The target is an HPt domain-containing protein from Candidatus Roizmanbacteria, or possibly one domain of it: MHTSLLNYLPLYIETCQDSLVMLRDNLLYITDRDIRINSKALTEIYRIVHIIKSRSLFMGFMQMGELAADLEKLLGKLKDNSKIPDAILTQVIKQSIRSMELDLESIKTTTNEIDLDAQILSLKKFI

The starting binder is a three-helix miniprotein of 64 residues: MSMSEIVEAIFRRLDRLPIDDDDEDERDRAIIEMVDDFLRNRDLSDEQRAALREQRERLEERRR

Structure prediction before any mutation:
Amino acid sequence: MHTSLLNYLPLYIETCQDSLVMLRDNLLYITDRDIRINSKALTEIYRIVHIIKSRSLFMGFMQMGELAADLEKLLGKLKDNSKIPDAILTQVIKQSIRSMELDLESIKTTTNEIDLDAQILSLKKFI
Amino acid sequence: MSMSEIVEAIFRRLDRLPIDDDDEDERDRAIIEMVDDFLRNRDLSDEQRAALREQRERLEERRR
């Protein structure tokens, strides 16, 4: 991850940070019993995770990209079936977002990802 | 067009790009095709083309 990659990195970091803030804001509503509020929040999180996935794959941040892709699949199922996640699934979603935040901080400070394999394996149990 | 502006244009296209995750090879193919469209259809400087070609090569190596 070197010279030409550095041309893309500042914008990736800035926009990925903004995306993660937006994910957290919408997390407040994924368990809302009002299906219209819940569905809107799930749809927003689904779209944001797609953005993180595609940018990460382009950049070569494969841990972020894979975690985002798996989270996108899970959110797609919830969104398409109008499901409110239970407490366990909600915690897995929150842990996935925290893992993305930690990975982005590592990218920002070292240009390298952390190992996300444990969270990816945990998330795959629900796909 | 500046490097910053090209990066913004690339990211805007990535945000809209439908990616089929059924297998990893298909996933990367969509991104490579988008990059090829940029290389083919945009007036890029030599520096901008080299940077984008390097990312294309990294994506290709990842597929194999």
């Amino acid at each position: 991850m070197h010279t030409s990659l550095l041309n893309y990195l500042p914008l990736y970091i800035e926009t990925c940070q903004d995306s993660l803030v937006m994910l957290r804001d919408n997390l407040l509503y994924i368990t809302d019993r009002d299906i219209r509020i819940n569905s809107k929040a799930l749809t927003e999180i689904y779209r944001i995770v797609h953005i993180i996935k595609s940018r990460s794959l382009f950049m070569g941040f494969m841990q972020m990209g894979e975690l985002a892709a798996d989270l996108e699949k899970l959110l797609g199922k919830l969104k398409d079936n109008s499901k409110i996640p239970d407490a366990i699934l909600t915690q897995v979603i929150k842990q996935s977002i925290r893992s993305m935040e930690l990975d982005l901080e590592s990218i920002k400070t070292t240009t390298n990802e952390i190992d996300l394999d444990a969270q990816i394996l945990s998330l795959k149990k629900f796909i | 067009m500046s490097m910053s502006e090209i990066v913004e244009a690339i990211f805007r296209r990535l945000d809209r790009l439908p990616i089929d995750d059924d297998d990893e090879d298909e996933r990367d193919r969509a991104i490579i095709e988008m990059v090829d469209d940029f290389l083919r259809n945009r007036d890029l400087s030599d520096e901008q083309r080299a940077a984008l070609r390097e990312q294309r090569e990294r994506l290709e190596e990842r597929r194999r």

The site is mostly helical. Target Tyr8, Leu11, Tyr12, Leu57, Phe58 and Met59 offer a largely nonpolar surface, bordered by Lys53 and Arg55 and by the N-terminal His2 and Ser4. All structures and binding outcomes below are computed predictions, not experimental measurements. Each candidate is compared with the parent sequence, the best design up to that point.

## Candidate 1

The Leu14Gln, Asp15Arg, Arg27Ser, Glu54Asn variant is predicted to bind far more weakly than the parent sequence. No reliable complex emerges, so only the old contacts offer clues. Binder Leu14 lies against target Phe58, and binder Asp15 pairs with target Arg55. The substitutions make the first contact polar and the second potentially repulsive.

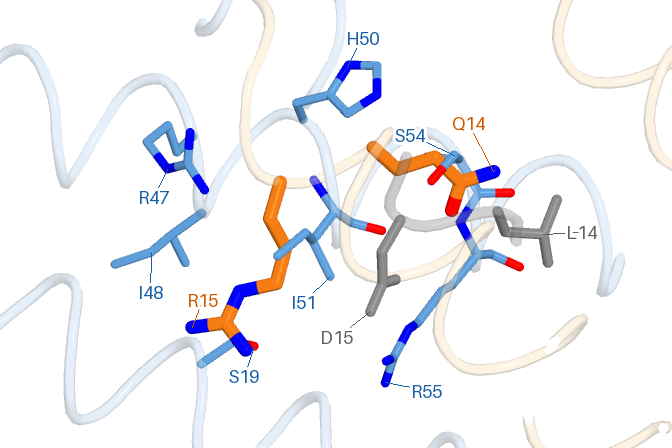
Asp15Arg and Leu14Gln overlaid on the parent pose near target Ile51, Ser54 and Arg55, with old side chains gray, new ones orange and target residues blue. Here and below, any dashes link polar atoms that lie close in one sampled model; some don't hold up in repeat predictions, and the text doesn't count them.

## Candidate 2

Together, Val7Ile, Phe11Tyr, Gln55Thr and Arg58Gln weaken predicted binding. In helix 1, binder Tyr11 gains a hydrogen bond to the backbone of target Tyr8 but loses the contact Phe11 makes with target Met59. Binder Ile7 loses target Leu11, and Thr55 loses target Phe58. New hydrogen bonds, including those from binder Thr55 and Gln58, apparently fail to repay the lost packing.

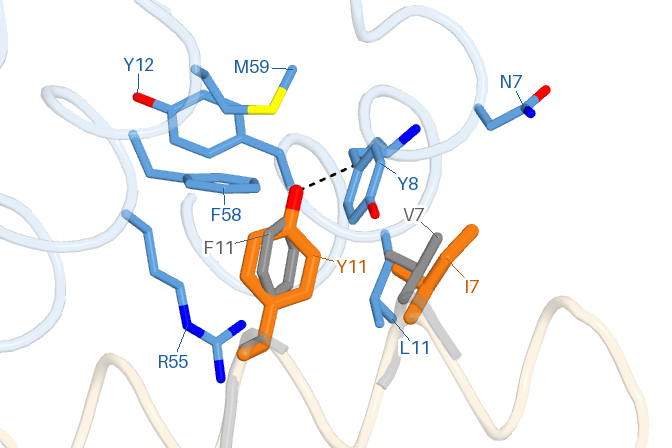
Phe11Tyr and Val7Ile beside target Tyr8, Leu11, Phe58 and Met59.

## Candidate 3

The Phe11Gln, Ile31Met, Ala51Trp, Gln55Met variant, set against the parent sequence, is predicted to be a far weaker binder. Its placement is uncertain. Binder Phe11 normally nestles among target Leu11, Tyr12, Arg55, Phe58 and Met59, and polar glutamine is a poor stand-in for its ring. Bulky tryptophan at binder position 51 might also crowd the interface.

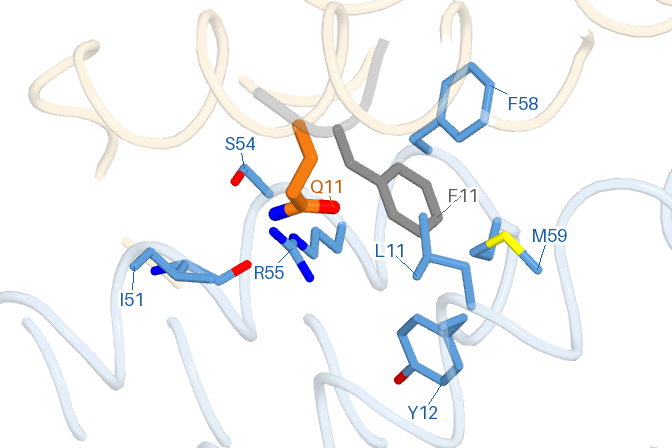
Phe11Gln overlaid on the parent pose among target Leu11, Tyr12, Arg55, Phe58 and Met59.

## Candidate 4

Carrying Asp21Ser, Asn41Asp, Ala51Val and Gln55Glu, the binder is expected to bind much more weakly. Serine in the binder's first loop cannot keep the salt bridge from Asp21 to target Lys53. In helix 3, binder Glu55 touches target Leu5, giving up the contacts of Gln55 with target Tyr8 and Phe58. Both losses could matter, while the other substitutions make little contact.

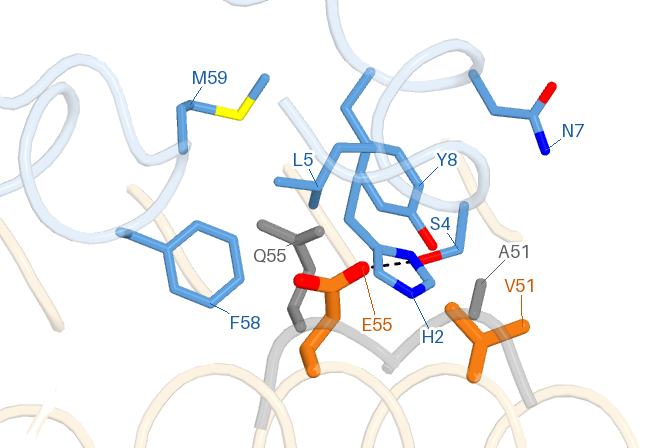
Gln55Glu and Ala51Val near target Leu5, Tyr8 and Phe58.

## Candidate 5

In the Val7Ile, Glu24Val, Gln55Thr, Arg58Asp variant, the binder's predicted hold on the target is stronger. Binder Arg58 only grazes the target, whereas the short Asp58 rests against target His2 and hydrogen-bonds to the side chain and backbone of target Ser4. A carboxylate suits such donors near the start of a helix. Binder Thr55 hydrogen-bonds to target Tyr8, Ile7 adds a contact with target Asn7, and Val24 makes no lasting contact.

Val7Ile and Gln55Thr also appear in candidate 2, so their company evidently matters, including perhaps the retained binder Phe11. All four substitutions enter the parent sequence.

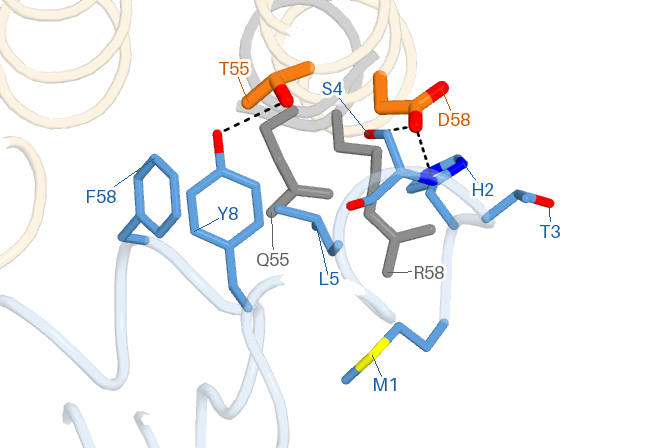
Gln55Thr and Arg58Asp beside target His2, Ser4, Tyr8 and Phe58.

## Candidate 6

The Phe11Gln, Leu14Met, Asp21Val, Arg62Gln variant is expected to bind far more weakly than the new parent sequence. No dependable pose emerges. It removes binder Phe11's ring, Asp21's charge and the Arg62 side chain that hydrogen-bonds to the backbone of target Leu57 and Phe58. Their separate costs cannot be read from this result.

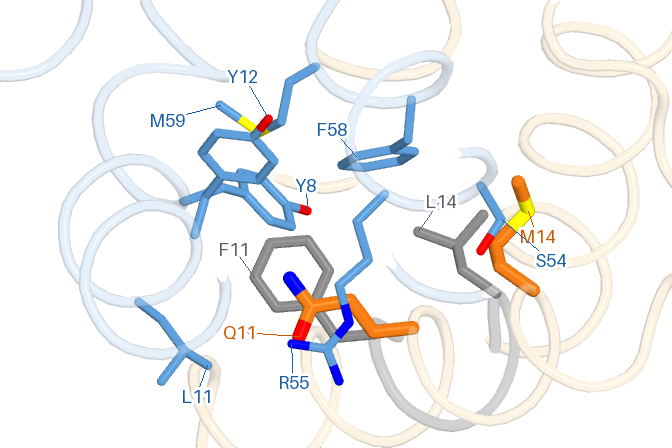
Phe11Gln and Leu14Met overlaid on the parent pose near target Tyr12, Ser54 and Phe58.

## Candidate 7

Introducing Asp15Ile, Asp21Gln and Ile31Tyr weakens modelled binding. Binder Ile15 still touches target Ile51, but the salt bridges to target Arg55 and Lys53 both disappear. Binder Tyr31 adds a hydrogen bond to the backbone of target Phe58, which seems insufficient compensation for neutralizing two acids that face basic residues.

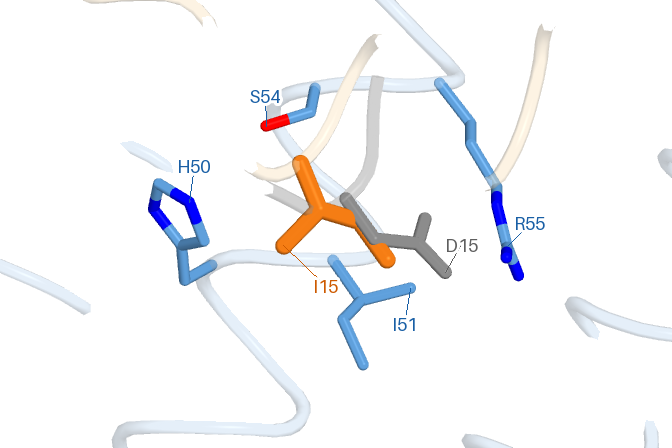
Asp15Ile beside target His50, Ile51 and Arg55.

## Candidate 8

The Asp21Gly, Asp22Asn, Glu54Arg, Leu59Lys variant is a far weaker binder in the prediction. The binder's loop loses the salt bridges from Asp21 to target Lys53 and from Asp22 to target Lys73, and binder Ile19 and Ile31 leave target Leu57. Every substitution makes the binder more positive, which probably suits this lysine-bearing site poorly.

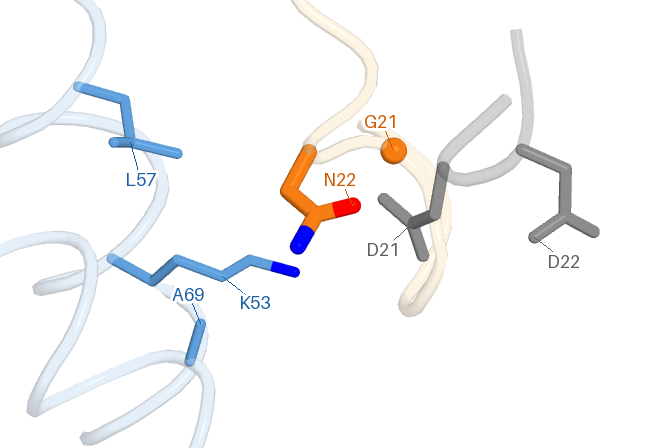
Asp21Gly and Asp22Asn near target Lys53, Leu57 and Ala69, with the parent overlaid on the new pose.

## Candidate 9

With Phe11Tyr, Asp15Asn and Arg62Phe, the binder is predicted to be far weaker than the parent sequence. The model cannot place it with confidence. At binder position 15, asparagine keeps aspartate's shape but lacks the charge to pair with target Arg55. At position 62, phenylalanine has no side-chain donors for the target backbone.

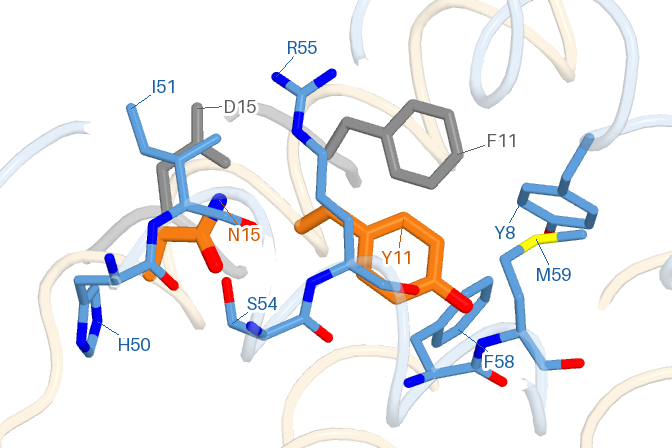
Phe11Tyr and Asp15Asn overlaid on the parent pose near target Ile51, Arg55 and Phe58.

## Candidate 10

In the Ile19Pro, Asp58Gln, Glu61Arg, Arg62Met variant, the computed hold on the target is much weaker. Binder Met62 cannot reproduce arginine's hydrogen bonds to the backbone of target Leu57 and Phe58. Binder Pro19 leaves target Lys53, Ser54 and Leu57 for Tyr46, and Asp21 loses its salt bridge, suggesting that proline reshapes the loop.

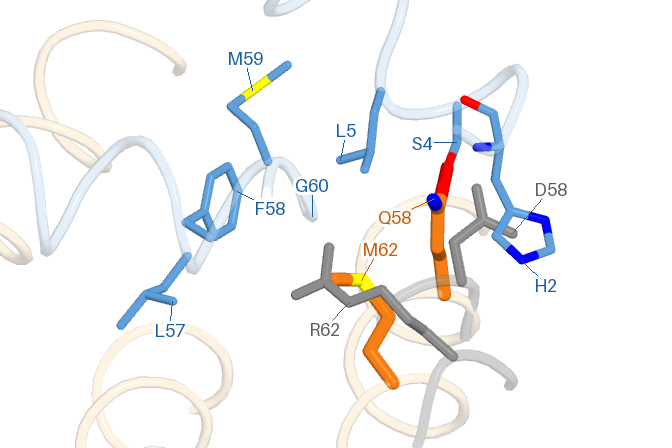
Arg62Met and Asp58Gln near target His2, Ser4, Leu57 and Phe58.

## Candidate 11

The Leu14Val, Asp15Glu, Leu52Met, Asp58Ser variant is predicted to show far weaker binding. Binder Glu15 keeps the salt bridge to target Arg55, but the shorter Val14 lacks Leu14's backbone hydrogen bond to target Ser54. The adjoining loop loses contacts with target His50, Lys53 and Ser54, and binder Ser58 misses the backbone of target Ser4. Preserving chemical class may not preserve fit.

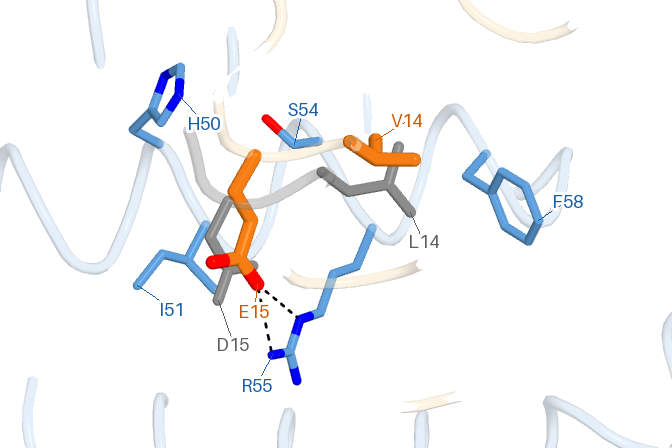
Asp15Glu and Leu14Val beside target Ser54, Arg55 and Phe58.

## Candidate 12

Ile7Asn, Asp58Gln and Arg62Lys greatly weaken predicted binding. Polar binder Asn7 loses target Leu11, and Gln58 makes no hydrogen bond to target Ser4. Binder Lys62 bonds to the backbone of target Leu57 but not Phe58, perhaps because its single amine spans less than arginine's guanidinium group.

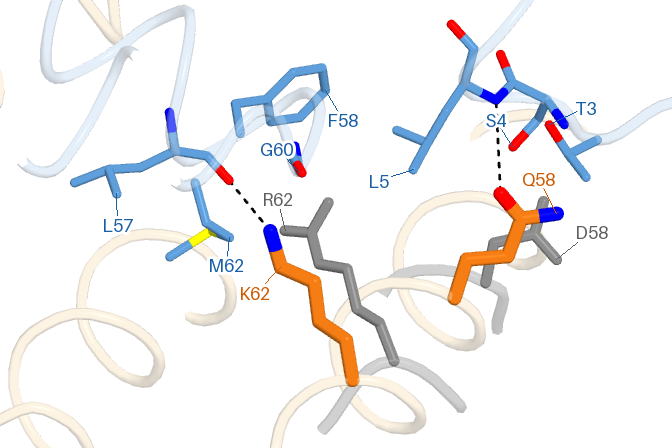
Arg62Lys and Asp58Gln near target Ser4, Leu5, Leu57 and Phe58.

## Candidate 13

Set against the parent sequence, the Phe11His, Ile19Tyr, Val35Leu variant is expected to bind far more weakly. Binder His11 keeps target Leu11 and Arg55 but loses Tyr8, Tyr12, Phe58 and Met59. Binder Tyr19 stays near its old partners and Leu35 remains marginal, so the smaller, more polar ring at position 11 is the likeliest cause.

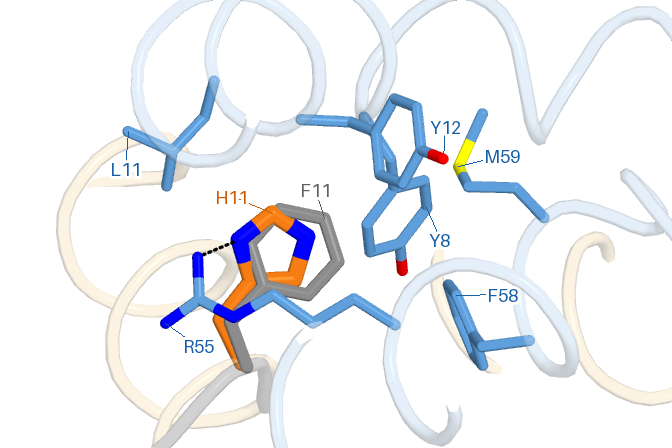
Phe11His among target Leu11, Tyr12, Arg55, Phe58 and Met59.

## Candidate 14

Carrying Asp21Thr, Leu52Met and Asp58Asn, the binder is predicted to bind more weakly. Binder Thr21 touches target Lys53 without a salt bridge, and Asn58 stays against target His2 without bonding to target Ser4. Binder position 52 remains peripheral, which points toward the two lost carboxylates.

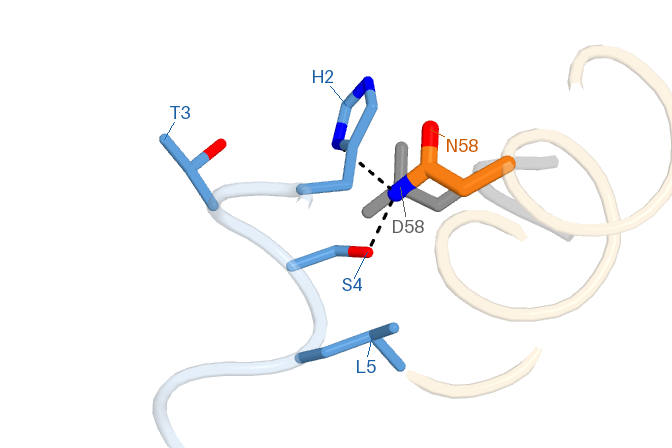
Asp58Asn beside target His2 and Ser4.

## Candidate 15

In the Phe11Tyr, Ile19Pro, Asp58Gln, Arg62Met variant, the predicted hold is far weaker. Binder Tyr11 loses target Tyr8, Tyr12 and Met59, while Gln58 and Met62 lose the hydrogen bonds to target Ser4, Leu57 and Phe58. Binder Pro19 again moves to target Tyr46. Binder Asp20 replaces Asp21 as the partner of target Lys53, consistent with a shifted loop.

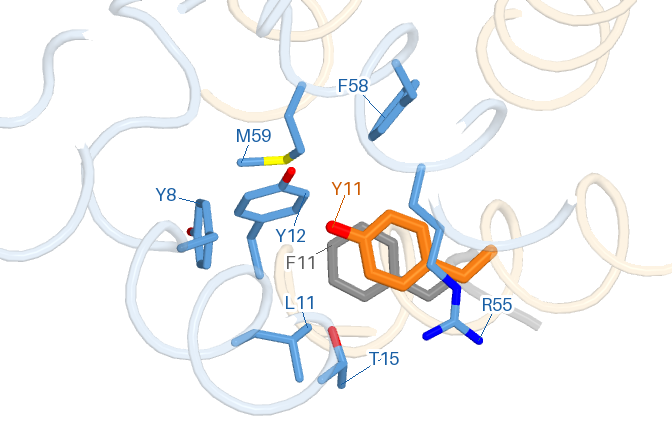
Phe11Tyr among target Leu11, Tyr12, Arg55, Phe58 and Met59.

## Candidate 16

The Ser4Ile, Ile19Met, Ala51Val variant is expected to bind more strongly than the parent sequence. Binder Ser4 has no lasting contact, whereas Ile4 lies against target Tyr8, joined by binder Met3 as Ile10 and Phe11 leave that ring. Binder Met19 keeps target Lys53 and Ser54 but not Leu57, and Leu14 gains a backbone hydrogen bond to target His50.

Nonpolar cover for target Tyr8 is a plausible benefit, though no substitution is tested alone. Binder Val51 makes only glancing contact and also occurs in candidate 4. All three join the parent sequence.

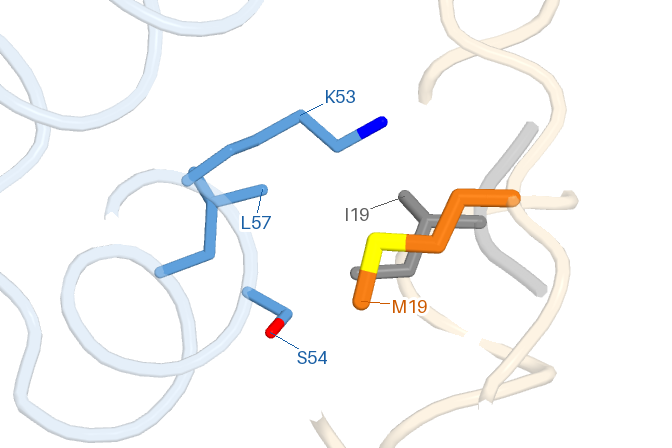
Ile19Met beside target Lys53, Ser54 and Leu57.

## Candidate 17

Ile10Val, Met19Gln and Glu54Met weaken predicted binding relative to this parent sequence. Binder Val10 and Met54 keep their partners, target Phe58 and Ser4. Binder Gln19, however, leaves target Lys53 and Ser54 to hydrogen-bond with target Glu72 and the backbone of Tyr46. Binder Leu14 loses its bond to target Ser54, so the new polar contacts may come at the expense of the loop's seating.

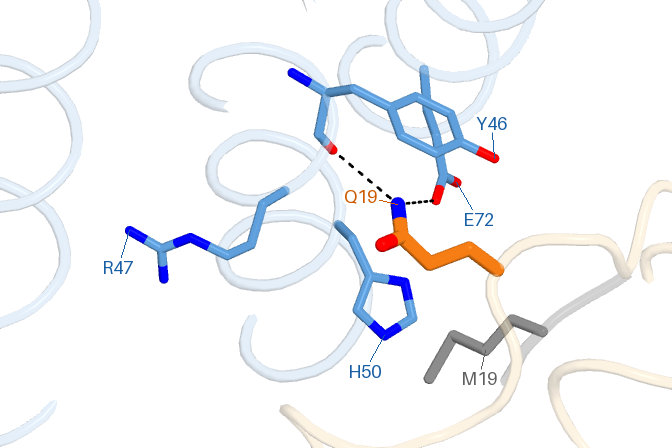
Met19Gln near target Tyr46, His50 and Glu72, with the parent overlaid on the new pose.

## Candidate 18

The Ile10Thr, Arg42Pro, Glu61Arg, Arg62Met variant is modelled as a far weaker binder. Binder Met62 loses the hydrogen bond to the backbone of target Leu57, and Thr10 brings a hydroxyl to the contact with target Phe58. The unchanged binder Met19 also leaves target Lys53 and Ser54, a shift the local contacts do not explain.

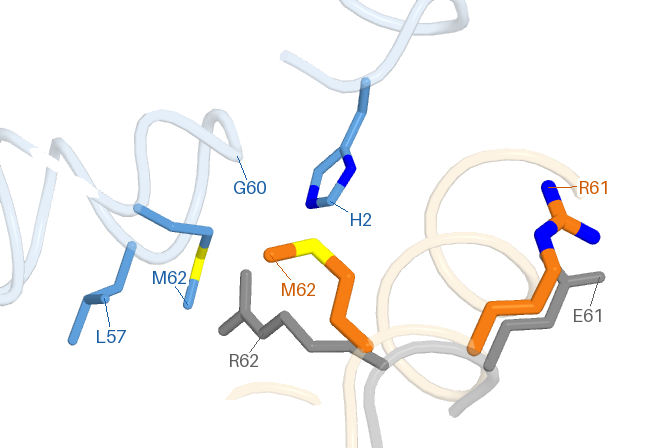
Arg62Met and Glu61Arg near target His2, Leu57 and Met62.

## Candidate 19

With Met19Ile, Arg27His, Glu54Ala and Asp58Arg, the binder is predicted to bind far more weakly. Binder His27 loses arginine's salt bridge to target Glu66, while Ala54 and Arg58 only brush the target's N-terminal segment. Binder Ile19 shifts to target Tyr46 and His50, and Leu14 and Asp15 lose their backbone hydrogen bonds. Restoring earlier residues need not restore earlier contacts.

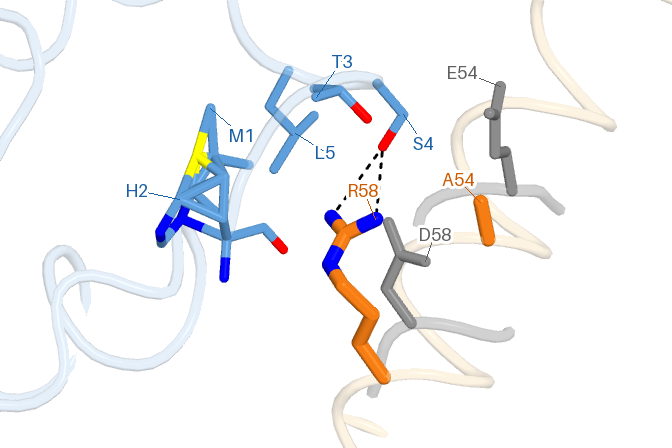
Asp58Arg and Glu54Ala near target His2, Ser4 and Leu5.

## What the target wants

Candidate 16 is the best design overall, with a confidently modelled interface and far stronger predicted binding than the start. It carries Ser4Ile, Val7Ile, Ile19Met, Glu24Val, Ala51Val, Gln55Thr and Arg58Asp.

The final sequence is: MSMIEIIEAIFRRLDRLPMDDDDVDERDRAIIEMVDDFLRNRDLSDEQRAVLRETREDLEERRR

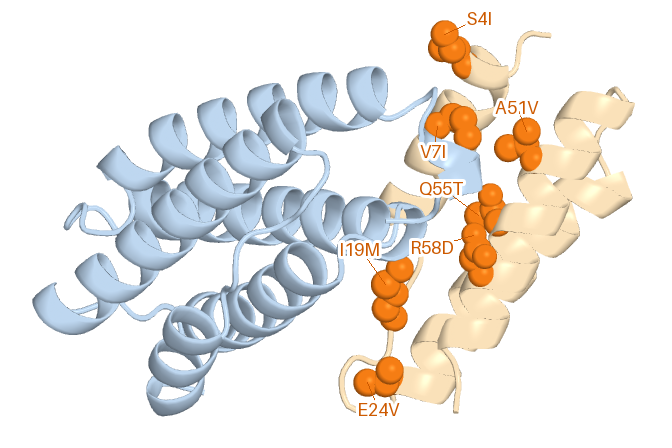
The final complex, with the target pale blue, the binder pale orange and side chains that differ from the start as orange spheres.

Because substitutions always come in groups, preferences at single positions are inferences. The predictions favor a nonpolar center: binder Phe11 among target Leu11, Tyr12, Phe58 and Met59, binder Ile10 and Leu14 against target Phe58, and isoleucines at binder positions 4 and 7 against target Tyr8.

Around that center, they favor binder Asp15, Asp21 and Asp22 opposite target Arg55, Lys53 and Lys73, with flexible, nonpolar Met19 against target Lys53 and Ser54. Binder Arg27 pairs with target Glu66, and Arg62 reaches the backbone of target Leu57. Short binder Thr55 and Asp58 suit the target's N-terminal segment, although in the final model Thr55 supplies the hydrogen bond to target Ser4 and Asp58 only rests against target His2.

The predictions disfavor candidates that put a more polar residue at binder position 11, neutralize the binder's interface aspartates, place proline at position 19 or replace Arg62. An added hydrogen bond rarely appears to make up for lost packing or a lost salt bridge.